A phenylalanine on a short loop between strands is the landmark of this site on a nuclear transport factor 2 family protein from Streptomycetaceae. The binder facing it is a helical minibinder of 80 residues.

Target sequence: MPNPLTSKLSRSMFPSMSSDLSTTDSFLDAWASAELAGDAAALEPLLHERFRAVGPFGFLLDREQWLKRFADGLAYSAFSFSADEEAREVGGVTFVIGTQQQQGTYQGHRTDGAFRVSLALTGGPQWRLVGIHLSLRTPPTSPERQP

Starting binder: DPAIEELFRELKRRMGDVWDDEIDRIFSALFRLIARARRRGDKRRVRRIVERFLDGYGAYFIFNPEIFRFLIRKLYELAR

Predicted structure:
């Protein structure tokens, strides 16, 4: 069976320029790969200088705090993002809504989760992530309730 | 339990405006379980409660690693 190039070919039927980060799909692949690898150096050029993150509890993180997560001990063993709808471009900003699934650890504790995520990208064709907002998709397990 | 009461106040202070009724219920339930196990001297049960809680909420607290590290340290101290 031939190797499927299906995701690239079915999404794009035109020749790719040599800039793999010039499309929002290639940006999202690079971003998810950097997160999975725990590679702050690969992630750093993907973040806008005014980047902000909002976690599912409402915690705010700036660019430096976001990059520091891996040095502080975050290690993903699985990380994926899939768009839940077509991207929306408004005034030079591309909004992507999708589902982030992750498995990992932090200092011996699980960081597994699934989130509805909103991403704001700007500066195309050299896209950068200026905002990420996570909402709960899987409720946390209560210590009083044992599934 | 004075150690638990102090930790509850400190967590609320550190989490600031993120602290809401839902988070209050989460920690109140946790600390009620820990306090009960501590009164019985059941250190293994305290450790098990702490481990389960941290594993259940790790994906949320990683969005504030400073608080997560504080919480990990202080909760395990209650099992000593």
């Amino acid at each position: 069976m031939p190797n499927p190039l299906t995701s690239k070919l079915s999404r794009s039927m035109f020749p790719s320029m040599s800039s793999d980060l010039s499309t929002t799909d290639s940006f999202l692949d690079a971003w998810a790969s950097a997160e999975l690898a725990g590679d702050a150096a690969a992630l750093e050029p993907l973040l806008h200088e005014r980047f902000r993150a909002v976690g599912p509890f409402g915690f705010l993180l700036d660019r430096e705090q976001w990059l520091k997560r891996f040095a502080d001990g975050l290690a993903y063993s699985a990380f994926s993002f899939s768009a839940d709808e077509e991207a929306r471009e408004v005034g030079g900003v591309t909004f992507v809504i999708g589902t982030q699934q992750q498995q990992g650890t932090y200092q011996g504790h699980r960081t597994d989760g699934a989130f509805r995520v909103s991403l704001a990208l700007t500066g195309g064709p050299q896209w950068r992530l200026v905002g990420i907002h996570l909402s709960l998709r899987t409720p946390p397990t209560s210590p009083e309730r044992q599934p | 339990d004075p150690a638990i009461e102090e930790l509850f106040r400190e967590l609320k202070r550190r989490m600031g405006d993120v602290w809401d009724d839902e988070i209050d219920r989460i920690f109140s339930a946790l600390f009620r379980l820990i306090a009960r196990a501590r009164r019985r001297g059941d250190k293994r049960r305290v450790r098990r409660i702490v481990e389960r809680f941290l594993d259940g909420y790790g994906a949320y607290f990683i969005f504030n690693p400073e608080i997560f590290r504080f919480l990990i340290r202080k909760l395990y101290e209650l099992a000593r």

All structures here come from modelling, and the effects on binding are predicted from those modelled interfaces, not measured.

That phenylalanine, the target's F57, lies between P56 and G58, with F59 just beyond. The site also includes strand residues such as F115 and L134, a loop running from Y106 to D112, and a stretch from P140 to E144. Each trial makes replacements in the binder and is compared with the parent, the best design up to that point.

What happens when the starting binder receives M15->Q/Y60->K/F68->M? A large reduction in affinity is expected. In the parent, M15 rests on the target's F59, Y60 on its P56, F57, L136 and P140, and F68 on its Y106. The variant cannot be placed on the target with confidence, so its contacts are unknown. A charged lysine seems ill suited to the nonpolar surface at position 60, but any of the replacements could be responsible.

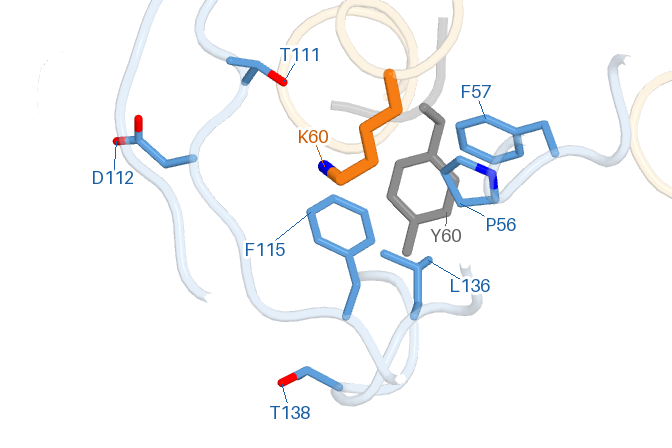
Y60->K beside target P56, F57, F115 and L136, with the old side chain gray, the new one orange and target residues blue. These views use one predicted model apiece and draw its polar contacts as dashes; the text counts only contacts that most of the models share.

How does F61->M/N64->W fare? The pair is predicted to be harmful. F61, in the binder's third helix, lies against the target's F57 and F59, whereas methionine finds no lasting partner. Tryptophan at loop position 64 meets only F59, as the asparagine does. Lost contact between aromatic rings is a plausible cause, though the replacements are not tested separately.

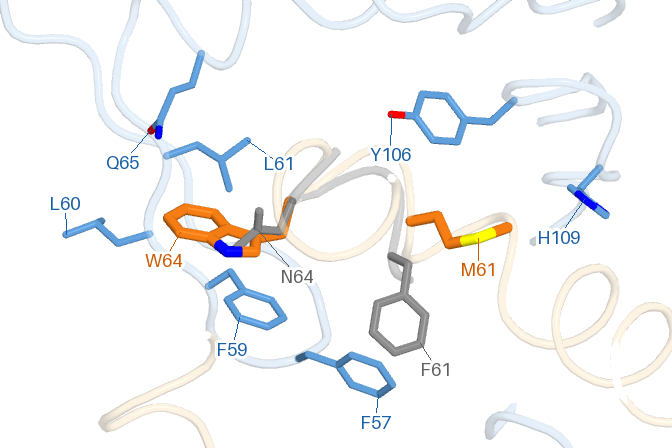
F61->M/N64->W with target F57, F59 and L61.

What does F63->Y/P65->Y do? It is expected to enhance affinity greatly. F63 sits among the target's G55, P56, F59, W66 and L134. Tyrosine keeps most of these, trades F59 for F115, and hydrogen-bonds to the target's Y76, Q100 and Q102, suggesting a greasy pocket with room for a polar tip. At the start of the fourth helix, P65 touches only the target's Y106, while Y65 also reaches its K68, R69 and D72 and bonds to the backbone of its Q65. Either tyrosine may contribute, and both pass into the new parent.

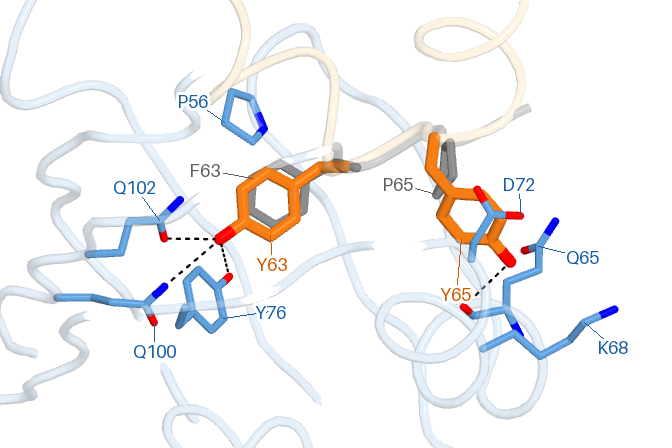
F63->Y/P65->Y among target P56, Q65, D72, Y76, Q100 and Q102.

What follows from Y60->V? This replacement is predicted to be helpful, and it is carried forward. In the parent, Y60 spreads across the target's P56, F57, F115, L136 and P140 and hydrogen-bonds to the backbone of T138. Valine keeps only P56 and F57, and the neighboring binder residue A59 loses contacts too. The shorter contact list does not explain the gain, though a compact nonpolar side chain may fit here with less strain.

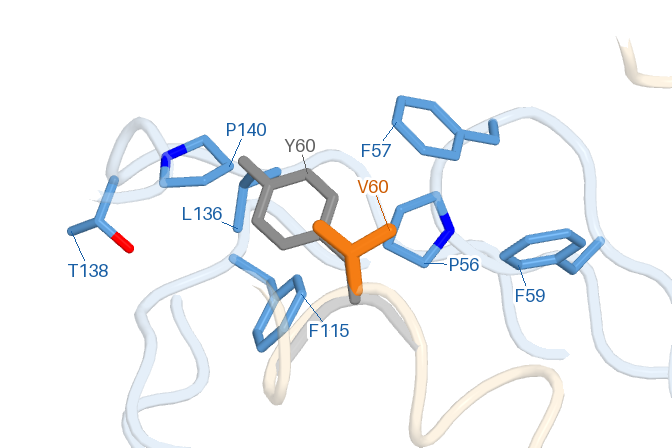
Y60->V with target P56, F57, F115, L136 and T138.

Does the charge reversal E51->K matter? It is predicted to be harmless but no real help, so the parent stays. Glutamate and lysine alike only graze the target's H109 from the third helix, which probably leaves their charge little to act on.

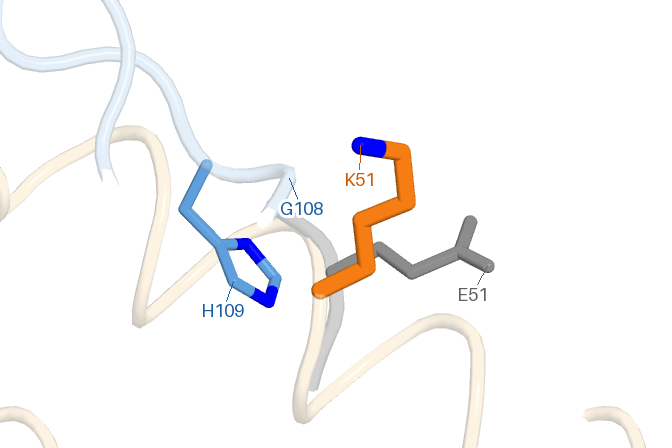
E51->K near target G108 and H109.

What is the effect of L33->I/V60->R? Affinity is expected to fall sharply. Position 33, in the second helix, stays at the fringe near the target's E144. Arginine at 60 keeps the target's F57 but loses P56, and the binder's Y63 gives up its hydrogen bonds to Q100 and Q102 and its contact with F115. A long, charged side chain may unsettle the adjacent pocket, although it is not tested alone.

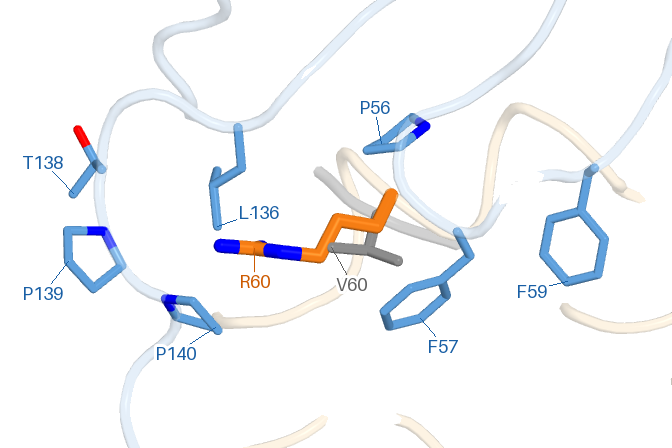
V60->R with target P56, F57, L136 and P140.

What about Y76->K, in the binder's last helix? Expected affinity is essentially unchanged, and the replacement is not kept. Lysine lies against the target's H109 and hydrogen-bonds to it, just as tyrosine does. A long side chain with a polar end appears to be enough here.

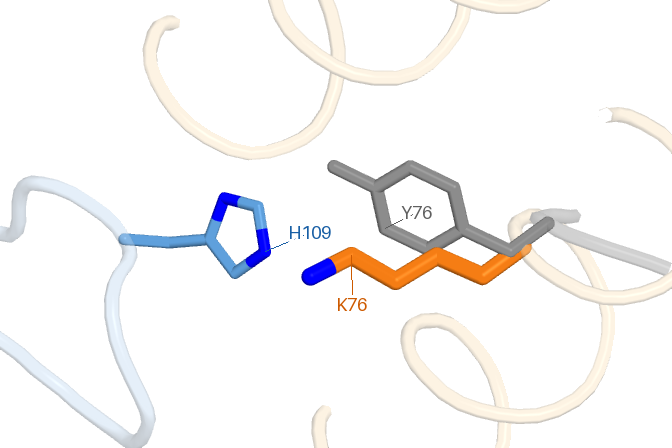
Y76->K beside target H109.

What does I72->H bring, one turn earlier? It is predicted to be very harmful. The isoleucine nestles against the target's Y106 and H109, while histidine only brushes Q107 and H109. The binder's Y65 also loses its backbone hydrogen bond. A flat, polar ring seems a poor substitute for a branched hydrocarbon against these target rings.

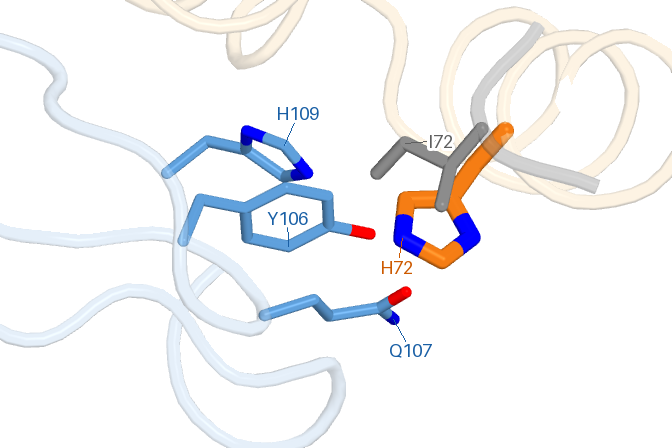
I72->H with target Y106, Q107 and H109.

How does the third helix take Y57->L? A steep drop in affinity is expected. The binder's Y57 rests on the target's P140, and leucine makes no persistent contact. The binder's I26 also comes away from the target's F57. Aromatic rings stack well on proline, and leucine probably lacks the reach and flat face to do the same.

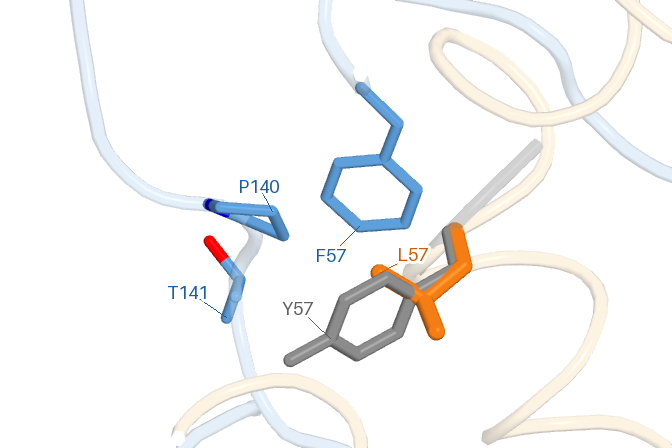
Y57->L near target F57, P140 and T141.

What comes of E22->S/D55->L? Together they are predicted to be severely harmful, and the modelling yields no reliable placement. In the parent, E22 hardly meets the target's F57, while D55 hydrogen-bonds to the target's H109 and the backbone of R110. Leucine's side chain cannot make such bonds, so it is the likelier cause, though the serine is not ruled out.

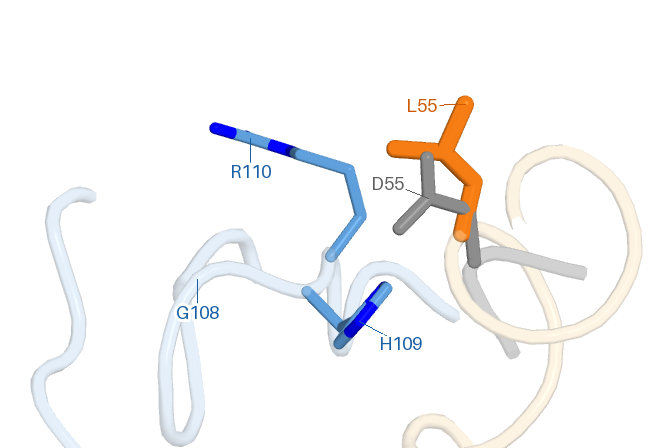
D55->L, laid onto the parent's pose, with target G108, H109 and R110.

Where does R45->N/I49->W/A59->Y lead? This set is expected to reduce affinity greatly. Positions 45 and 49 have no stable target contact before or after. A59 skims many target residues, including T111, D112 and F115, whereas tyrosine ends up against the target's F57. The binder shifts, and its I23 and I26 leave that ring. There may be too little room at 59, though the bulky tryptophan could also disturb the binder's fold.

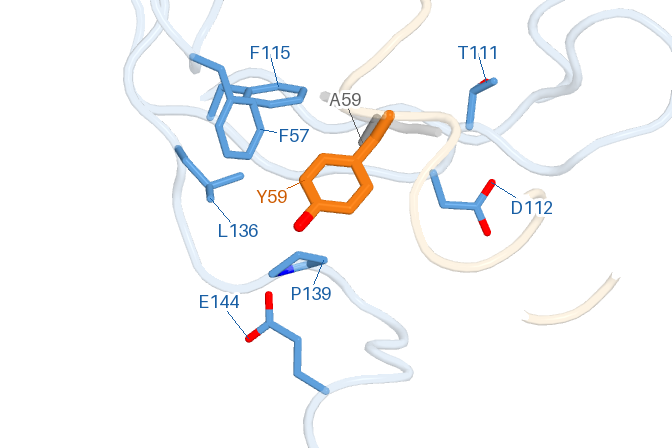
A59->Y with target F57, T111, D112 and F115.

What happens with L7->I/E51->K? The combination is predicted to be harmless, with no clear gain, and the parent is retained. Position 7, in the first helix, stays off the interface. K51 now settles against the target's H109, which the glutamate only grazes, but as with the lysine alone this makes little apparent difference.

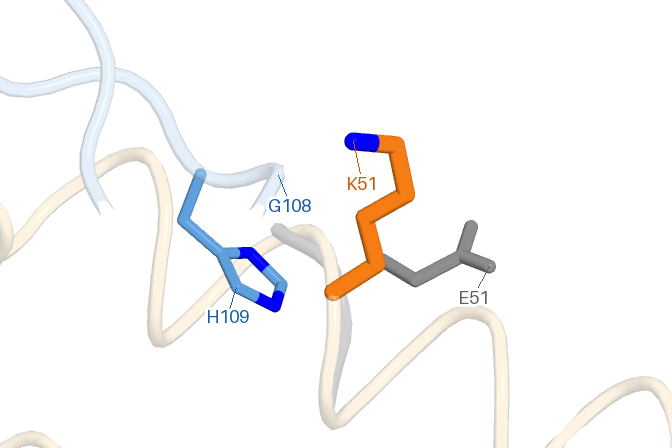
E51->K alongside target G108 and H109.

What does the added hydroxyl of F68->Y do? It is expected to reduce affinity. Both rings lie on the target's Y106, so this contact does not account for the loss. The hydroxyl finds no hydrogen-bond partner on the target and may be costly to shield from water.

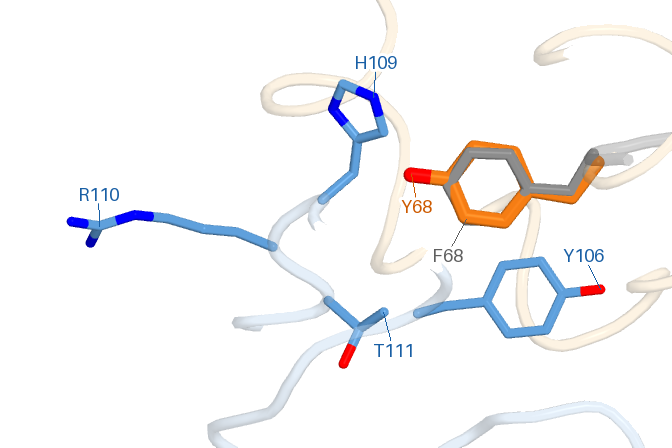
F68->Y with target Y106, H109, R110 and T111.

How does R44->E/R52->E/Y65->L compare? It is expected to enhance affinity, and all three replacements enter the parent. Position 44 remains away from the target, and E52 has less contact than the arginine with the target's Q146. L65 keeps the target's R69, D72 and Y106 without tyrosine's backbone hydrogen bond, which suggests that bond is dispensable. Elsewhere the binder's R25 gains a salt bridge to the target's E144 and its F61 meets F57, while its Y63 loses the bond to Q100. No single replacement can be given the credit.

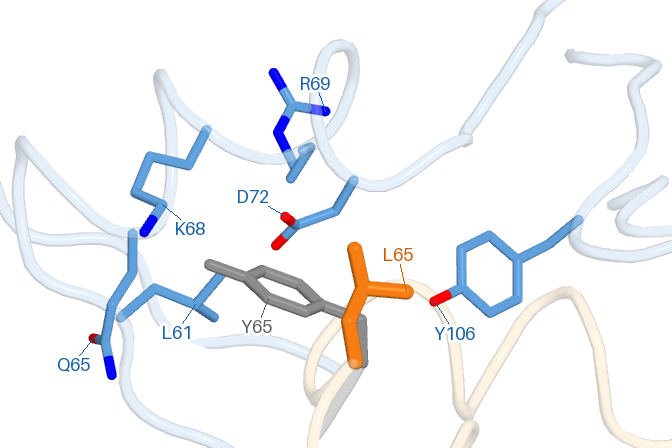
Y65->L with target Q65, R69, D72 and Y106.

What is the result of A29->E/L54->N/F61->L? The prediction is strongly harmful, with no trustworthy model of the complex. In the parent, A29 sits against the target's P143 and E144, L54 against its H109, and F61 against its F57 and F59. Glutamate could be repelled by E144, asparagine offers less nonpolar surface, and leucine removes a ring, but these effects cannot be separated.

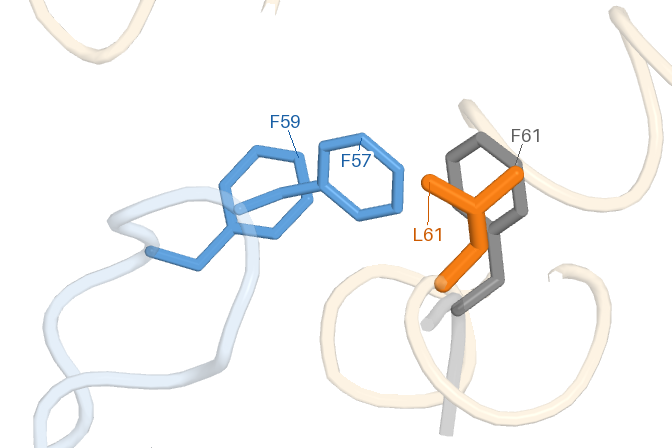
F61->L beside target F57 and F59.

And A29->G/E51->D/F53->N? A large loss of affinity is expected. Glycine loses the target's E144 and retains only a trace of contact with P143. D51 remains marginal near the target's H109, and N53 still meets P143, though with a smaller, polar surface. The binder's R25 salt bridge and its Y63 bond to Q102 both disappear. Glycine and asparagine may weaken the helices as well as the cover over the proline.

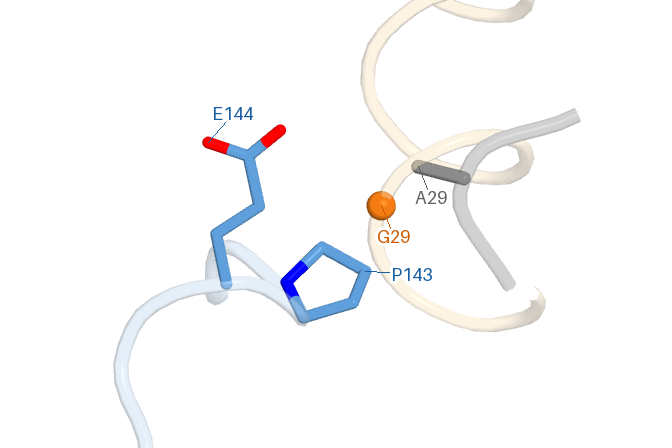
A29->G next to target P143 and E144.

What does D55->E/L65->H change? The pair is predicted to be harmful. The longer glutamate touches the target's R110 but loses aspartate's hydrogen bonds to H109 and the R110 backbone. Histidine keeps leucine's partners and adds a hydrogen bond to the target's D72, yet the binder's R69 loses its salt bridge to that same residue. Either the extra length at 55 or competition for D72 could explain the result.

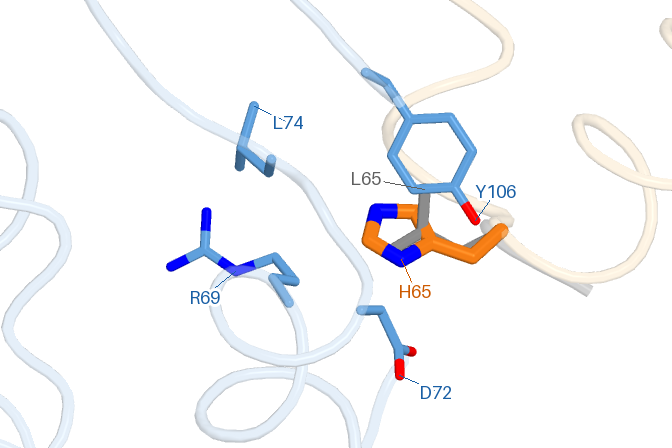
L65->H with target R69, D72, L74 and Y106.

What happens with F68->G? It is predicted to be very harmful. Glycine leaves nothing to lie on the target's Y106, and the binder's R69 loses its hydrogen bond to that tyrosine. The added flexibility may also loosen the fourth helix. Given the smaller loss with tyrosine, this position seems to suit a wholly nonpolar ring.

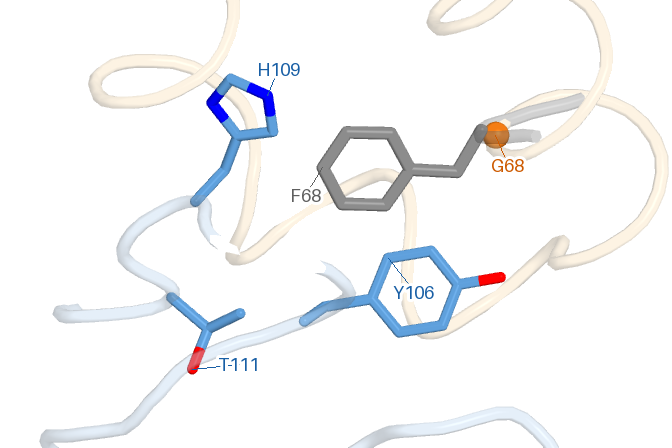
F68->G with target Y106, H109 and T111.

The best design overall carries R44->E/R52->E/Y60->V/F63->Y/P65->L relative to the start. Its interface is modelled with confidence, and it is expected to bind much more strongly than the starting binder.

Final binder: DPAIEELFRELKRRMGDVWDDEIDRIFSALFRLIARARRRGDKERVRRIVEEFLDGYGAVFIYNLEIFRFLIRKLYELAR

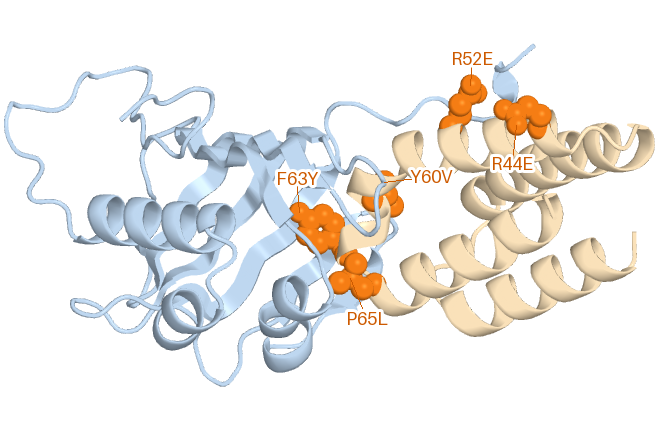
The whole final complex, with the target pale blue, the binder pale orange and side chains that differ from the start as orange spheres.

The predictions favor a binder that surrounds the target's P56, F57 and F59 with nonpolar side chains, including a compact valine at 60 and a phenylalanine at 61. The preferred designs put tyrosine at 63, with its ring near the target's W66, F115 and L134 and its hydroxyl bonded to Q102. Binder position 57 appears to need a ring over the target's P140, while A29 and F53 cover P143.

Along the target's loop from Y106 to R110, the predictions favor phenylalanine at binder position 68, isoleucine at 72 and a short, hydrogen-bonding aspartate at 55. Leucine serves at 65, beside the binder's R69 and its salt bridge to the target's D72. Binder positions 51 and 76 tolerate lysine.

The clearest things to avoid, each predicted to be harmful alone, are leucine at 57, histidine at 72, and glycine or tyrosine at 68. Positive charge at 60, bulk at 59, loss of the ring at 53 or 61, and changes at 29 or 55 are also disfavored, though less certainly, because each is seen only alongside other replacements.